How can a small helical protein grip a surface where greasy and charged side chains lie side by side? Nonpolar groups favor burial, while charges pulled out of water need a partner in return. The site considered here mixes leucine and isoleucine with several acidic residues and a few basic ones. It belongs to a Faecousia protein containing a sporulation initiation factor Spo0A C-terminal domain.

Target sequence: MITAESLFFAILGTTRAEITPSVLATEITAELLFDENLGFDDFRITKDVYPTVAKLLRRSSDSVSRSVERMTARLWRCGSPEQLRKITGQERLLPRPARETILYLAYYLRAERPISALRYGTDVPPNRDQRVMIASRSAPTET

Starting binder, 77 residues: SDEGRHRLTIGLLAFLRPLVARLVSGEAADPADDYRVAKILIRILRRDAEAEDPRRRAAIQAELRILARALDEYGAQ

Predicted structure:
């Protein structure tokens, strides 16, 4: 069983940068996707995740949002390309916004394999069961 | 690190304890939201406990069992 913290360290190595808001955001997102069956298209990171992280850390939602945006940008800028390919399933790496990056991490945390449908911001899975499509999507949406 | 992960787990547990207490006592300002957060935290902590060594895991799981029961009884009202 992998942990959200271990994913961040696998991508970045040892870091002194603040990771806790992003770790919690990843864990909460995974619970929403897999245990509450929230669909990809219904996921609103600013509504569904940041307020809860803010409550846990006694910070504003804006402060949490900025921390997660900085950390996810850092993953793309400084992270291991090998680990990013493994986690995202992208053959050619293209940095993604915080919402999409957290979705990649949360899915990998639970499935221990990438979700192909997140490639290049196109999140239209094929016509499978929504839970199954999130967990078992194997065909990327062409862009 | 193992110790960094443990500190986060203990911190979440320390947040959960008074959250459940406020729900059960009727003192929560936003009971519906607090209940949802507590349920999410229980699930996260159950998974995070699996990464702990056996002694730490057993202690965390024992407390989670108590908190989860209290939360379930609250939700059944």
């Amino acid at each position: 069983m992998i942990t959200a913290e271990s994913l961040f360290f696998a991508i970045l190595g040892t870091t002194r940068a603040e990771i806790t808001p992003s770790v919690l955001a990843t864990e909460i997102t995974a619970e929403l996707l897999f245990d509450e069956n929230l669909g990809f298209d219904d996921f609103r990171i600013t509504k569904d995740v940041y307020p809860t992280v803010a409550k846990l850390l006694r910070r504003s939602s804006d402060s949490v949002s900025r921390s997660v945006e900085r950390m996810t940008a850092r993953l793309w800028r400084c992270g291991s390309p090998e680990q990013l390919r493994k986690i995202t399933g992208q053959e050619r790496l293209l940095p993604r916004p915080a919402r999409e990056t957290i979705l990649y991490l949360a899915y990998y945390l639970r499935a221990e394999r990438p979700i192909s449908a997140l490639r290049y911001g196109t999140d239209v899975p094929p016509n499978r069961d929504q839970r199954v499509m999130i967990a078992s999507r194997s065909a990327p949406t062409e862009t | 690190s193992d110790e960094g992960r443990h500190r986060l787990t203990i911190g979440l547990l320390a947040f959960l304890r008074p959250l459940v207490a406020r729900l059960v006592s009727g003192e929560a300002a936003d009971p519906a939201d607090d209940y949802r957060v507590a349920k999410i935290l229980i699930r996260i902590l159950r998974r995070d406990a699996e990464a702990e060594d056996p002694r730490r895991r057993a202690a965390i799981q024992a407390e989670l069992r108590i908190l989860a029961r209290a939360l379930d009884e609250y939700g059944a009202q």

All structures and changes in binding described here are computed, and none has been measured at the bench. The binder meets the target with its first two helices. Each variant carries one mutation and is compared with the parent sequence, meaning the best design up to that point.

What happens with glutamate in place of Asp34, in the binder's second helix?

Prediction: The variant ranks worse. Asp34 forms a salt bridge with target Lys55, whereas glutamate finds no lasting partner. The charge is unchanged, so the extra methylene probably carries the carboxylate out of position.

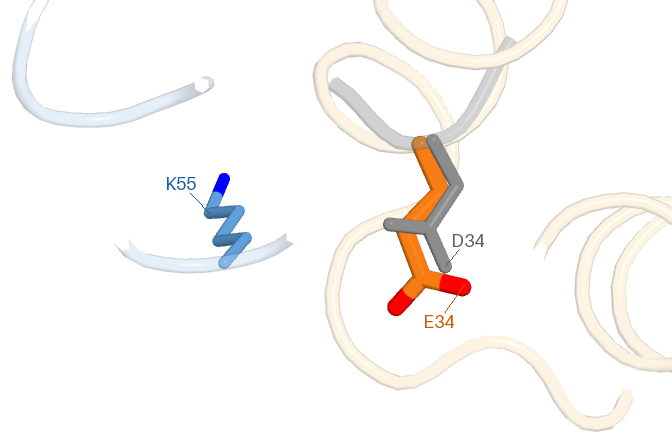
Glutamate in place of Asp34 near target Lys55, with the old side chain gray, the new one orange and target residues blue. In every panel, a dashed line is a polar contact in that particular model; only those that persist from model to model count as bonds in the text.

How does glutamine fare in place of Arg47, farther along that helix?

Prediction: The modelled interaction gets much weaker. Arg47 forms a salt bridge with target Glu31 and rests against target Arg110, despite their like charges. With glutamine, the binder has no reliable placement. A neutral amide can donate hydrogen bonds but cannot supply the ion pair, which may be what is missed.

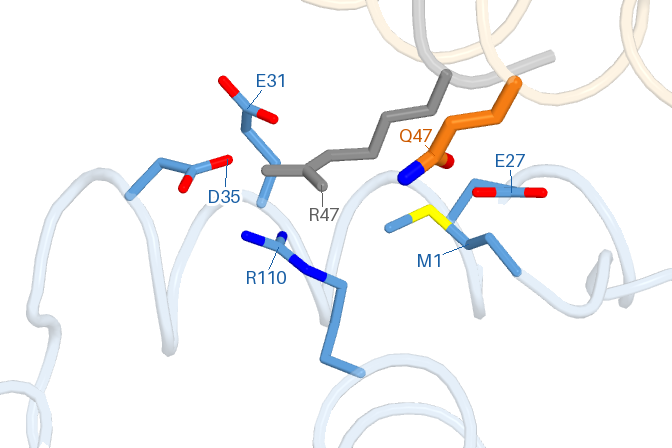
Glutamine in place of Arg47, with target Glu27, Glu31, Asp35 and Arg110.

And tyrosine in place of Arg47?

Prediction: Predicted affinity is far lower, and the binder's position is again uncertain. Tyrosine offers a broad face for packing but no positive charge for target Glu31. Both replacements are neutral, suggesting that the charge matters here.

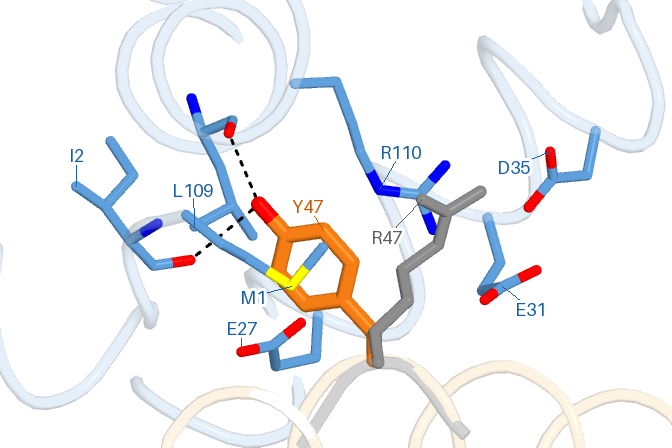
Tyrosine in place of Arg47, with target Glu27, Glu31, Leu109 and Arg110.

What comes of tryptophan in place of Phe15, in the binder's first helix?

Prediction: This mutation is predicted to impair binding severely. Phe15 lies against target Leu56 and Lys55, whose long hydrocarbon stem can serve as a nonpolar surface. Tryptophan leaves the arrangement of the complex in doubt, perhaps because its double ring is too large for the space.

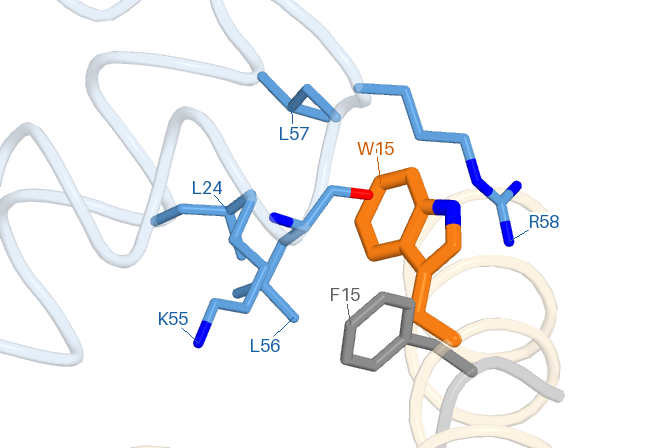
Tryptophan in place of Phe15, with target Leu24, Lys55, Leu56 and Arg58.

What about methionine in place of Leu19, one turn along?

Prediction: The variant ranks better and becomes the parent sequence. Leu19 makes no consistent contact with the target, while the longer, more flexible methionine just brushes target Lys55. That reach may help, although so light a touch is only a partial explanation.

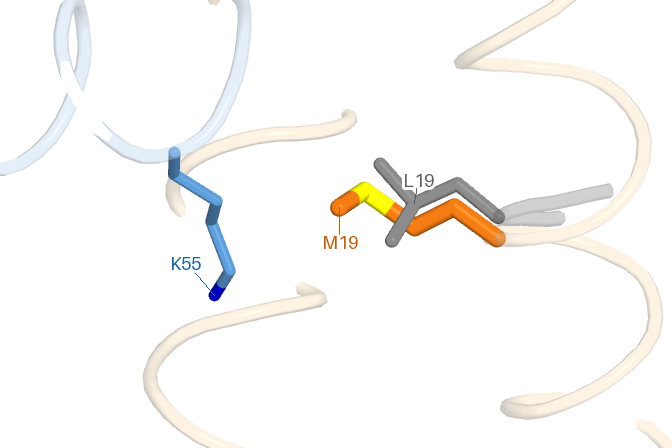
Methionine in place of Leu19, with target Lys55.

What is the effect of arginine in place of Glu63, in the binder's third helix?

Prediction: The variant ranks far worse. Neither side chain holds a contact with the target, so the interface does not account for this. Reversing a charge could disturb the binder's own fold, but that is conjecture.

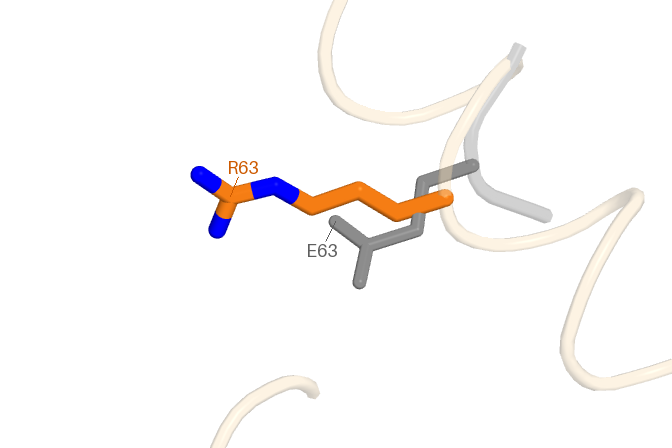
Arginine in place of Glu63, with no target residue near enough to be drawn.

How does the design respond to methionine in place of Leu41, in the second helix?

Prediction: Predicted affinity is about the same, and the parent sequence stays. Both side chains pack against target Leu56. Elsewhere, binder Val37 gains contact with target Lys55, while binder Arg43 stops packing against target Glu31. Either nonpolar residue seems adequate here.

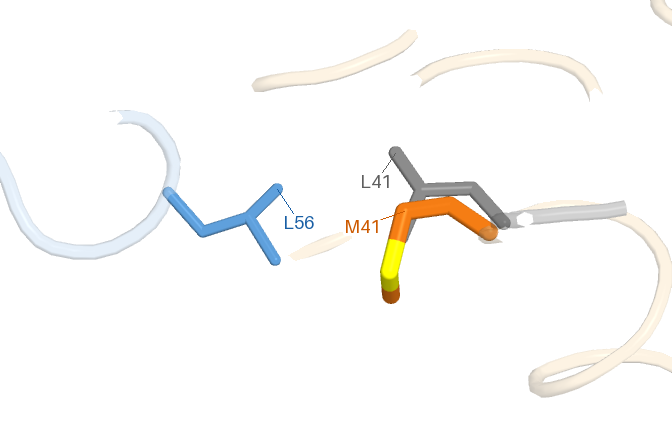
Methionine in place of Leu41, with target Leu56.

What follows from valine in place of Leu8, early in the first helix?

Prediction: The mutation is predicted to weaken binding greatly. Leu8 rests on target Leu24, and with valine no dependable docking emerges. Valine is a carbon shorter and less suited to helices, so it may fall short of the target or unsettle the binder.

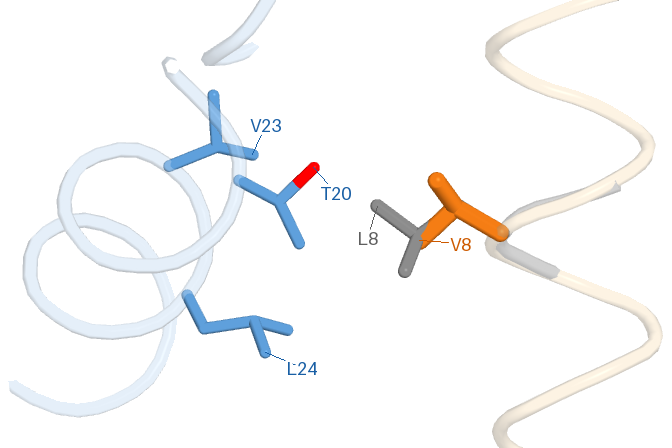
Valine in place of Leu8, with the variant laid onto the earlier design's pose beside target Thr20, Val23 and Leu24.

And valine in place of Leu12, a turn later?

Prediction: The modelled interaction gets weaker. Leu12 packs against both Leu24 and Leu56 of the target, but valine only grazes them. Binder Arg36 also loses its hydrogen bond to target Thr52. The shorter side chain apparently leaves this nonpolar patch underfilled.

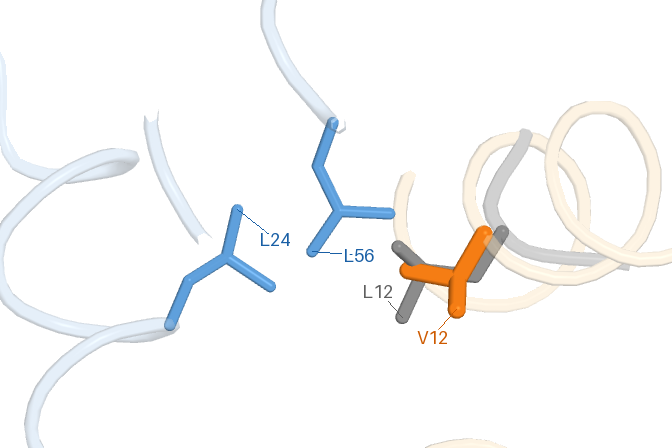
Valine in place of Leu12, with target Leu24 and Leu56.

What does lysine do in place of Ile40, in the middle of the second helix?

Prediction: The variant ranks far worse. Ile40 packs against target Glu31, which might seem to invite a positive charge, yet the lysine variant settles into no clear binding position. The contact probably depends on nonpolar packing against the glutamate's stem, where burying an ammonium group would be costly.

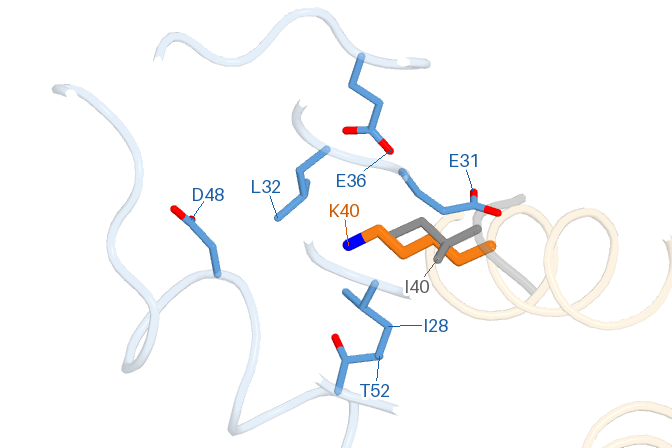
Lysine in place of Ile40, with target Ile28, Glu31, Leu32, Glu36 and Thr52.

How about tyrosine in place of Leu12?

Prediction: Predicted affinity is much lower. The leucine's contacts with target Leu24 and Leu56 give way to a complex too uncertain to interpret. A rigid ring with a polar tip may crowd this spot. Taken with valine, this suggests that the position needs something close to leucine's size.

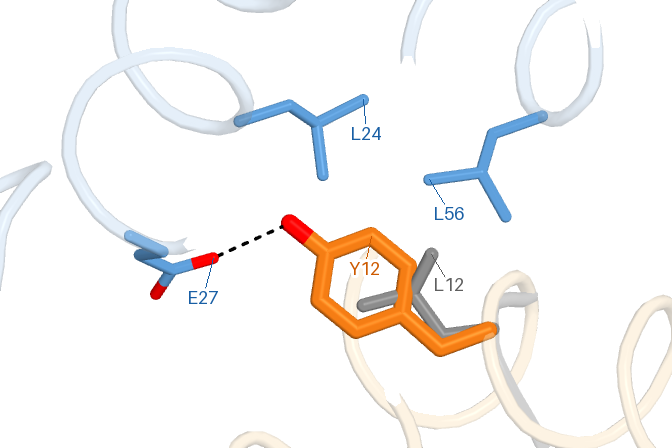
Tyrosine in place of Leu12, with target Leu24, Glu27 and Leu56.

What happens with leucine in place of Ile40?

Prediction: This mutation is predicted to strengthen binding, and it joins Met19 in the parent sequence. Leucine keeps the contact with target Glu31 and also reaches target Ile28. Binder Arg5 gains a backbone hydrogen bond with target Glu5 and binder Val37 meets target Lys55, while binder Arg43 gives up packing on Glu31. Moving the branch one carbon outward seems to improve the fit while keeping the position nonpolar.

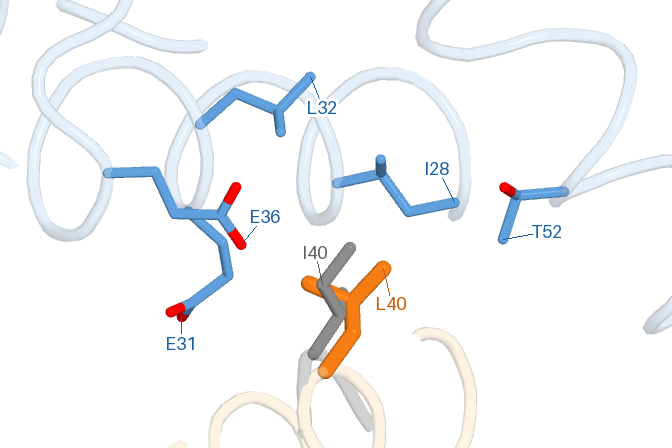
Leucine in place of Ile40, with target Ile28, Glu31, Leu32, Glu36 and Thr52.

How does methionine perform in place of Phe15?

Prediction: It is predicted to impair binding. Methionine retains the contact with target Leu56 but loses the one with Lys55. Since tryptophan also ranks worse, a single flat ring appears the best fit of the three for covering both residues.

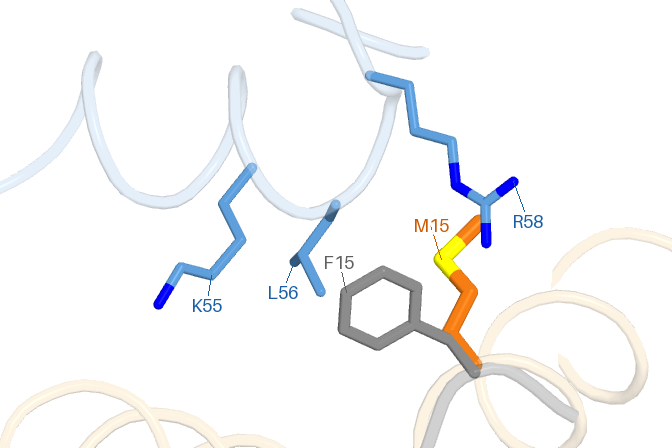
Methionine in place of Phe15, with target Lys55, Leu56 and Arg58.

What does valine in place of Leu12 do now that the binder carries Leu40?

Prediction: The variant ranks far worse. In this parent sequence, Leu12 packs against target Leu24. Valine contacts target Leu56 instead, and binder Val37 loses touch with target Lys55. Valine is thus disfavored in both backgrounds, plausibly because it cannot reach Leu24 well.

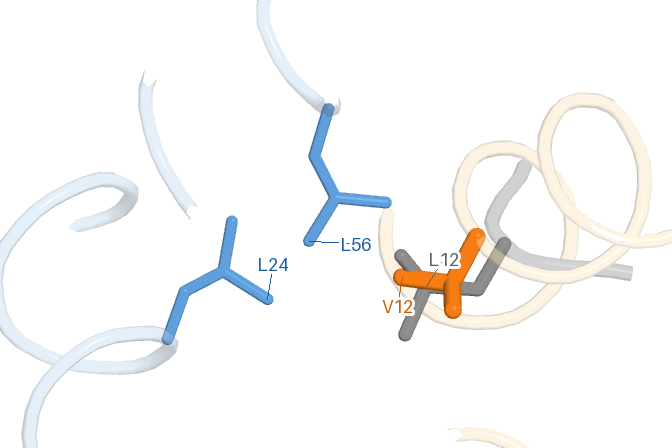
Valine in place of Leu12 in the Leu40 background, with target Leu24 and Leu56.

What comes of asparagine in place of Ser1, at the binder's amino terminus?

Prediction: The modelled interaction is essentially unchanged, so serine stays. Ser1 skims target Glu5 and Phe9, while asparagine packs against Phe9. A chain end is often mobile, which may be why the closer contact counts for little.

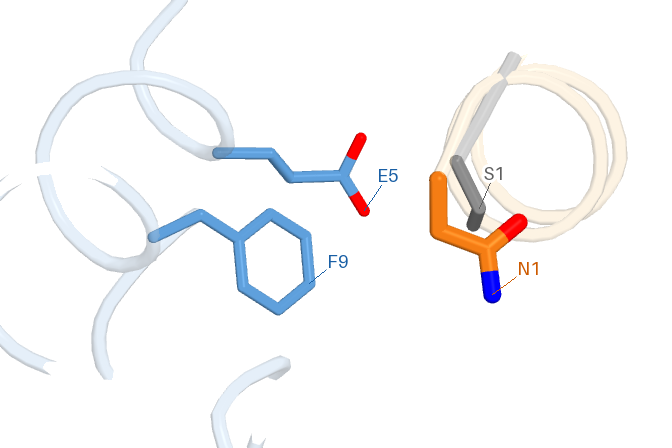
Asparagine in place of Ser1, with target Glu5 and Phe9.

What about histidine in place of Arg43, in the second helix?

Prediction: Predicted affinity is far lower. Arg43 forms salt bridges with target Glu31 and Glu36 and lies against Asp35 and Glu36. Histidine touches only Glu31, through packing and a hydrogen bond. Shorter and mostly uncharged, it seems a poor match for this acidic cluster.

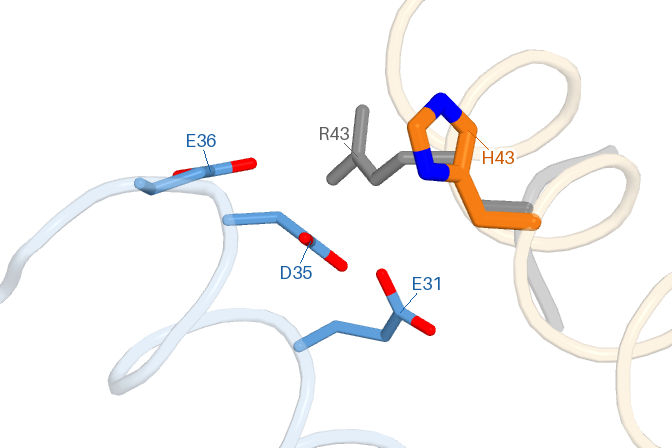
Histidine in place of Arg43, with target Glu31, Asp35 and Glu36.

And lysine in place of Arg43?

Prediction: The variant ranks about level with the parent sequence, which keeps its arginine. Lysine packs against target Glu31 and Asp35 and trades the two glutamate salt bridges for one with Asp35. A long, positively charged side chain appears to matter more than which carboxylate it meets.

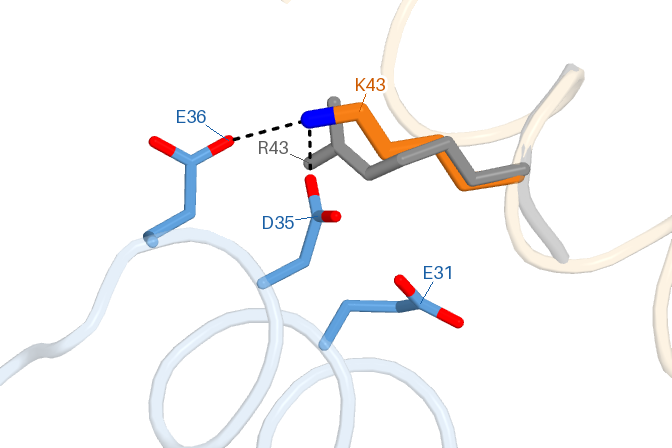
Lysine in place of Arg43, with target Glu31, Asp35 and Glu36.

What is the effect of tyrosine in place of Asp34?

Prediction: The modelled interaction gets much weaker. Tyrosine cannot form the salt bridge with target Lys55, and the binder's placement becomes unreliable. Alongside the glutamate result, this suggests that both the charge and the short length of aspartate count.

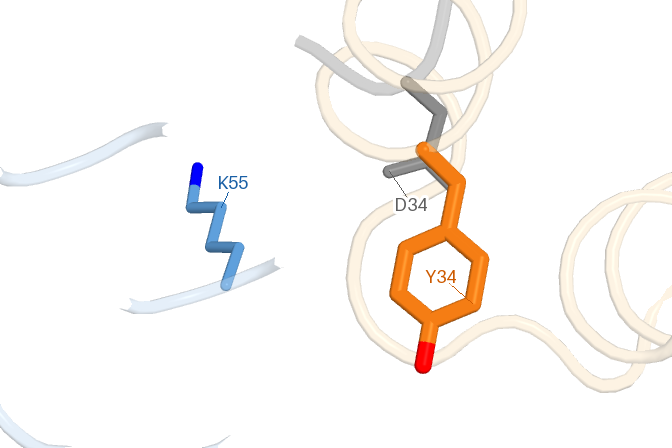
Tyrosine in place of Asp34, with target Lys55.

How does arginine fare in place of Asp48, late in the second helix?

Prediction: The mutation is predicted to improve binding greatly, and it is carried forward. Asp48 sits close to target Glu27, setting two negative charges against each other. Arginine forms salt bridges with both Glu27 and Glu5 of the target. Binder Leu8 gains contact with target Thr20, and binder Arg5 exchanges its backbone hydrogen bond with Glu5 for packing. Turning repulsion into attraction is the likely source of the gain.

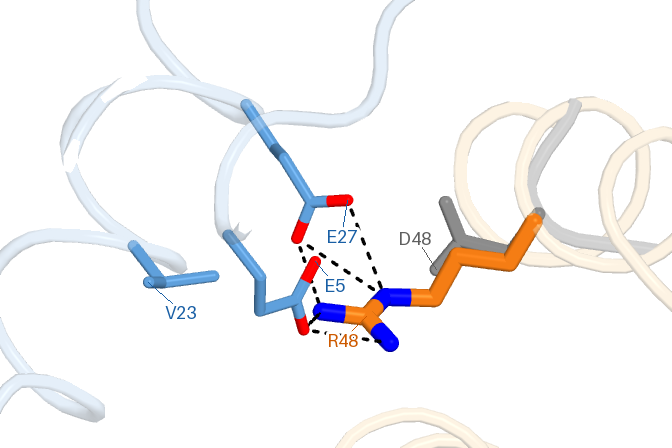
Arginine in place of Asp48, with target Glu5, Val23 and Glu27.

The best design overall has methionine in place of Leu19, leucine in place of Ile40 and arginine in place of Asp48. It ranks far better than the starting binder, and its interface is modelled with confidence.

Final sequence: SDEGRHRLTIGLLAFLRPMVARLVSGEAADPADDYRVAKLLIRILRRRAEAEDPRRRAAIQAELRILARALDEYGAQ

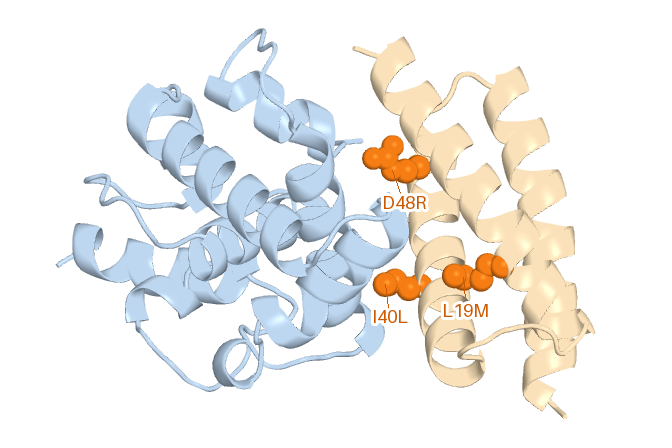
The whole final complex, with the target pale blue, the binder pale orange and the side chains that differ from the start as orange spheres.

What, then, does this target want from a binder? The predictions favor closely fitted nonpolar side chains over target Thr20, Leu24, Ile28 and Leu56. That means leucine at binder positions 8, 12 and 40, phenylalanine at 15, and leucine or methionine at 41. Methionine is preferred at 19, although it has no firm contact in the final complex.

Around this core, the predictions favor complementary charges. The target's acidic residues suit arginine at binder positions 47 and 48, and arginine or lysine at 43. Target Lys55 pairs with binder Asp33 and Asp34, while binder Arg36 hydrogen bonds to target Thr52.

The predictions argue against shortening the leucines at binder positions 8 and 12, placing bulkier rings at 12 or 15, putting lysine at 40, removing the positive charge at 43 or 47, replacing Asp34 with a longer side chain, and leaving an acid opposite target Glu27. They also favor keeping binder Glu63 over arginine, even though it lies away from the interface.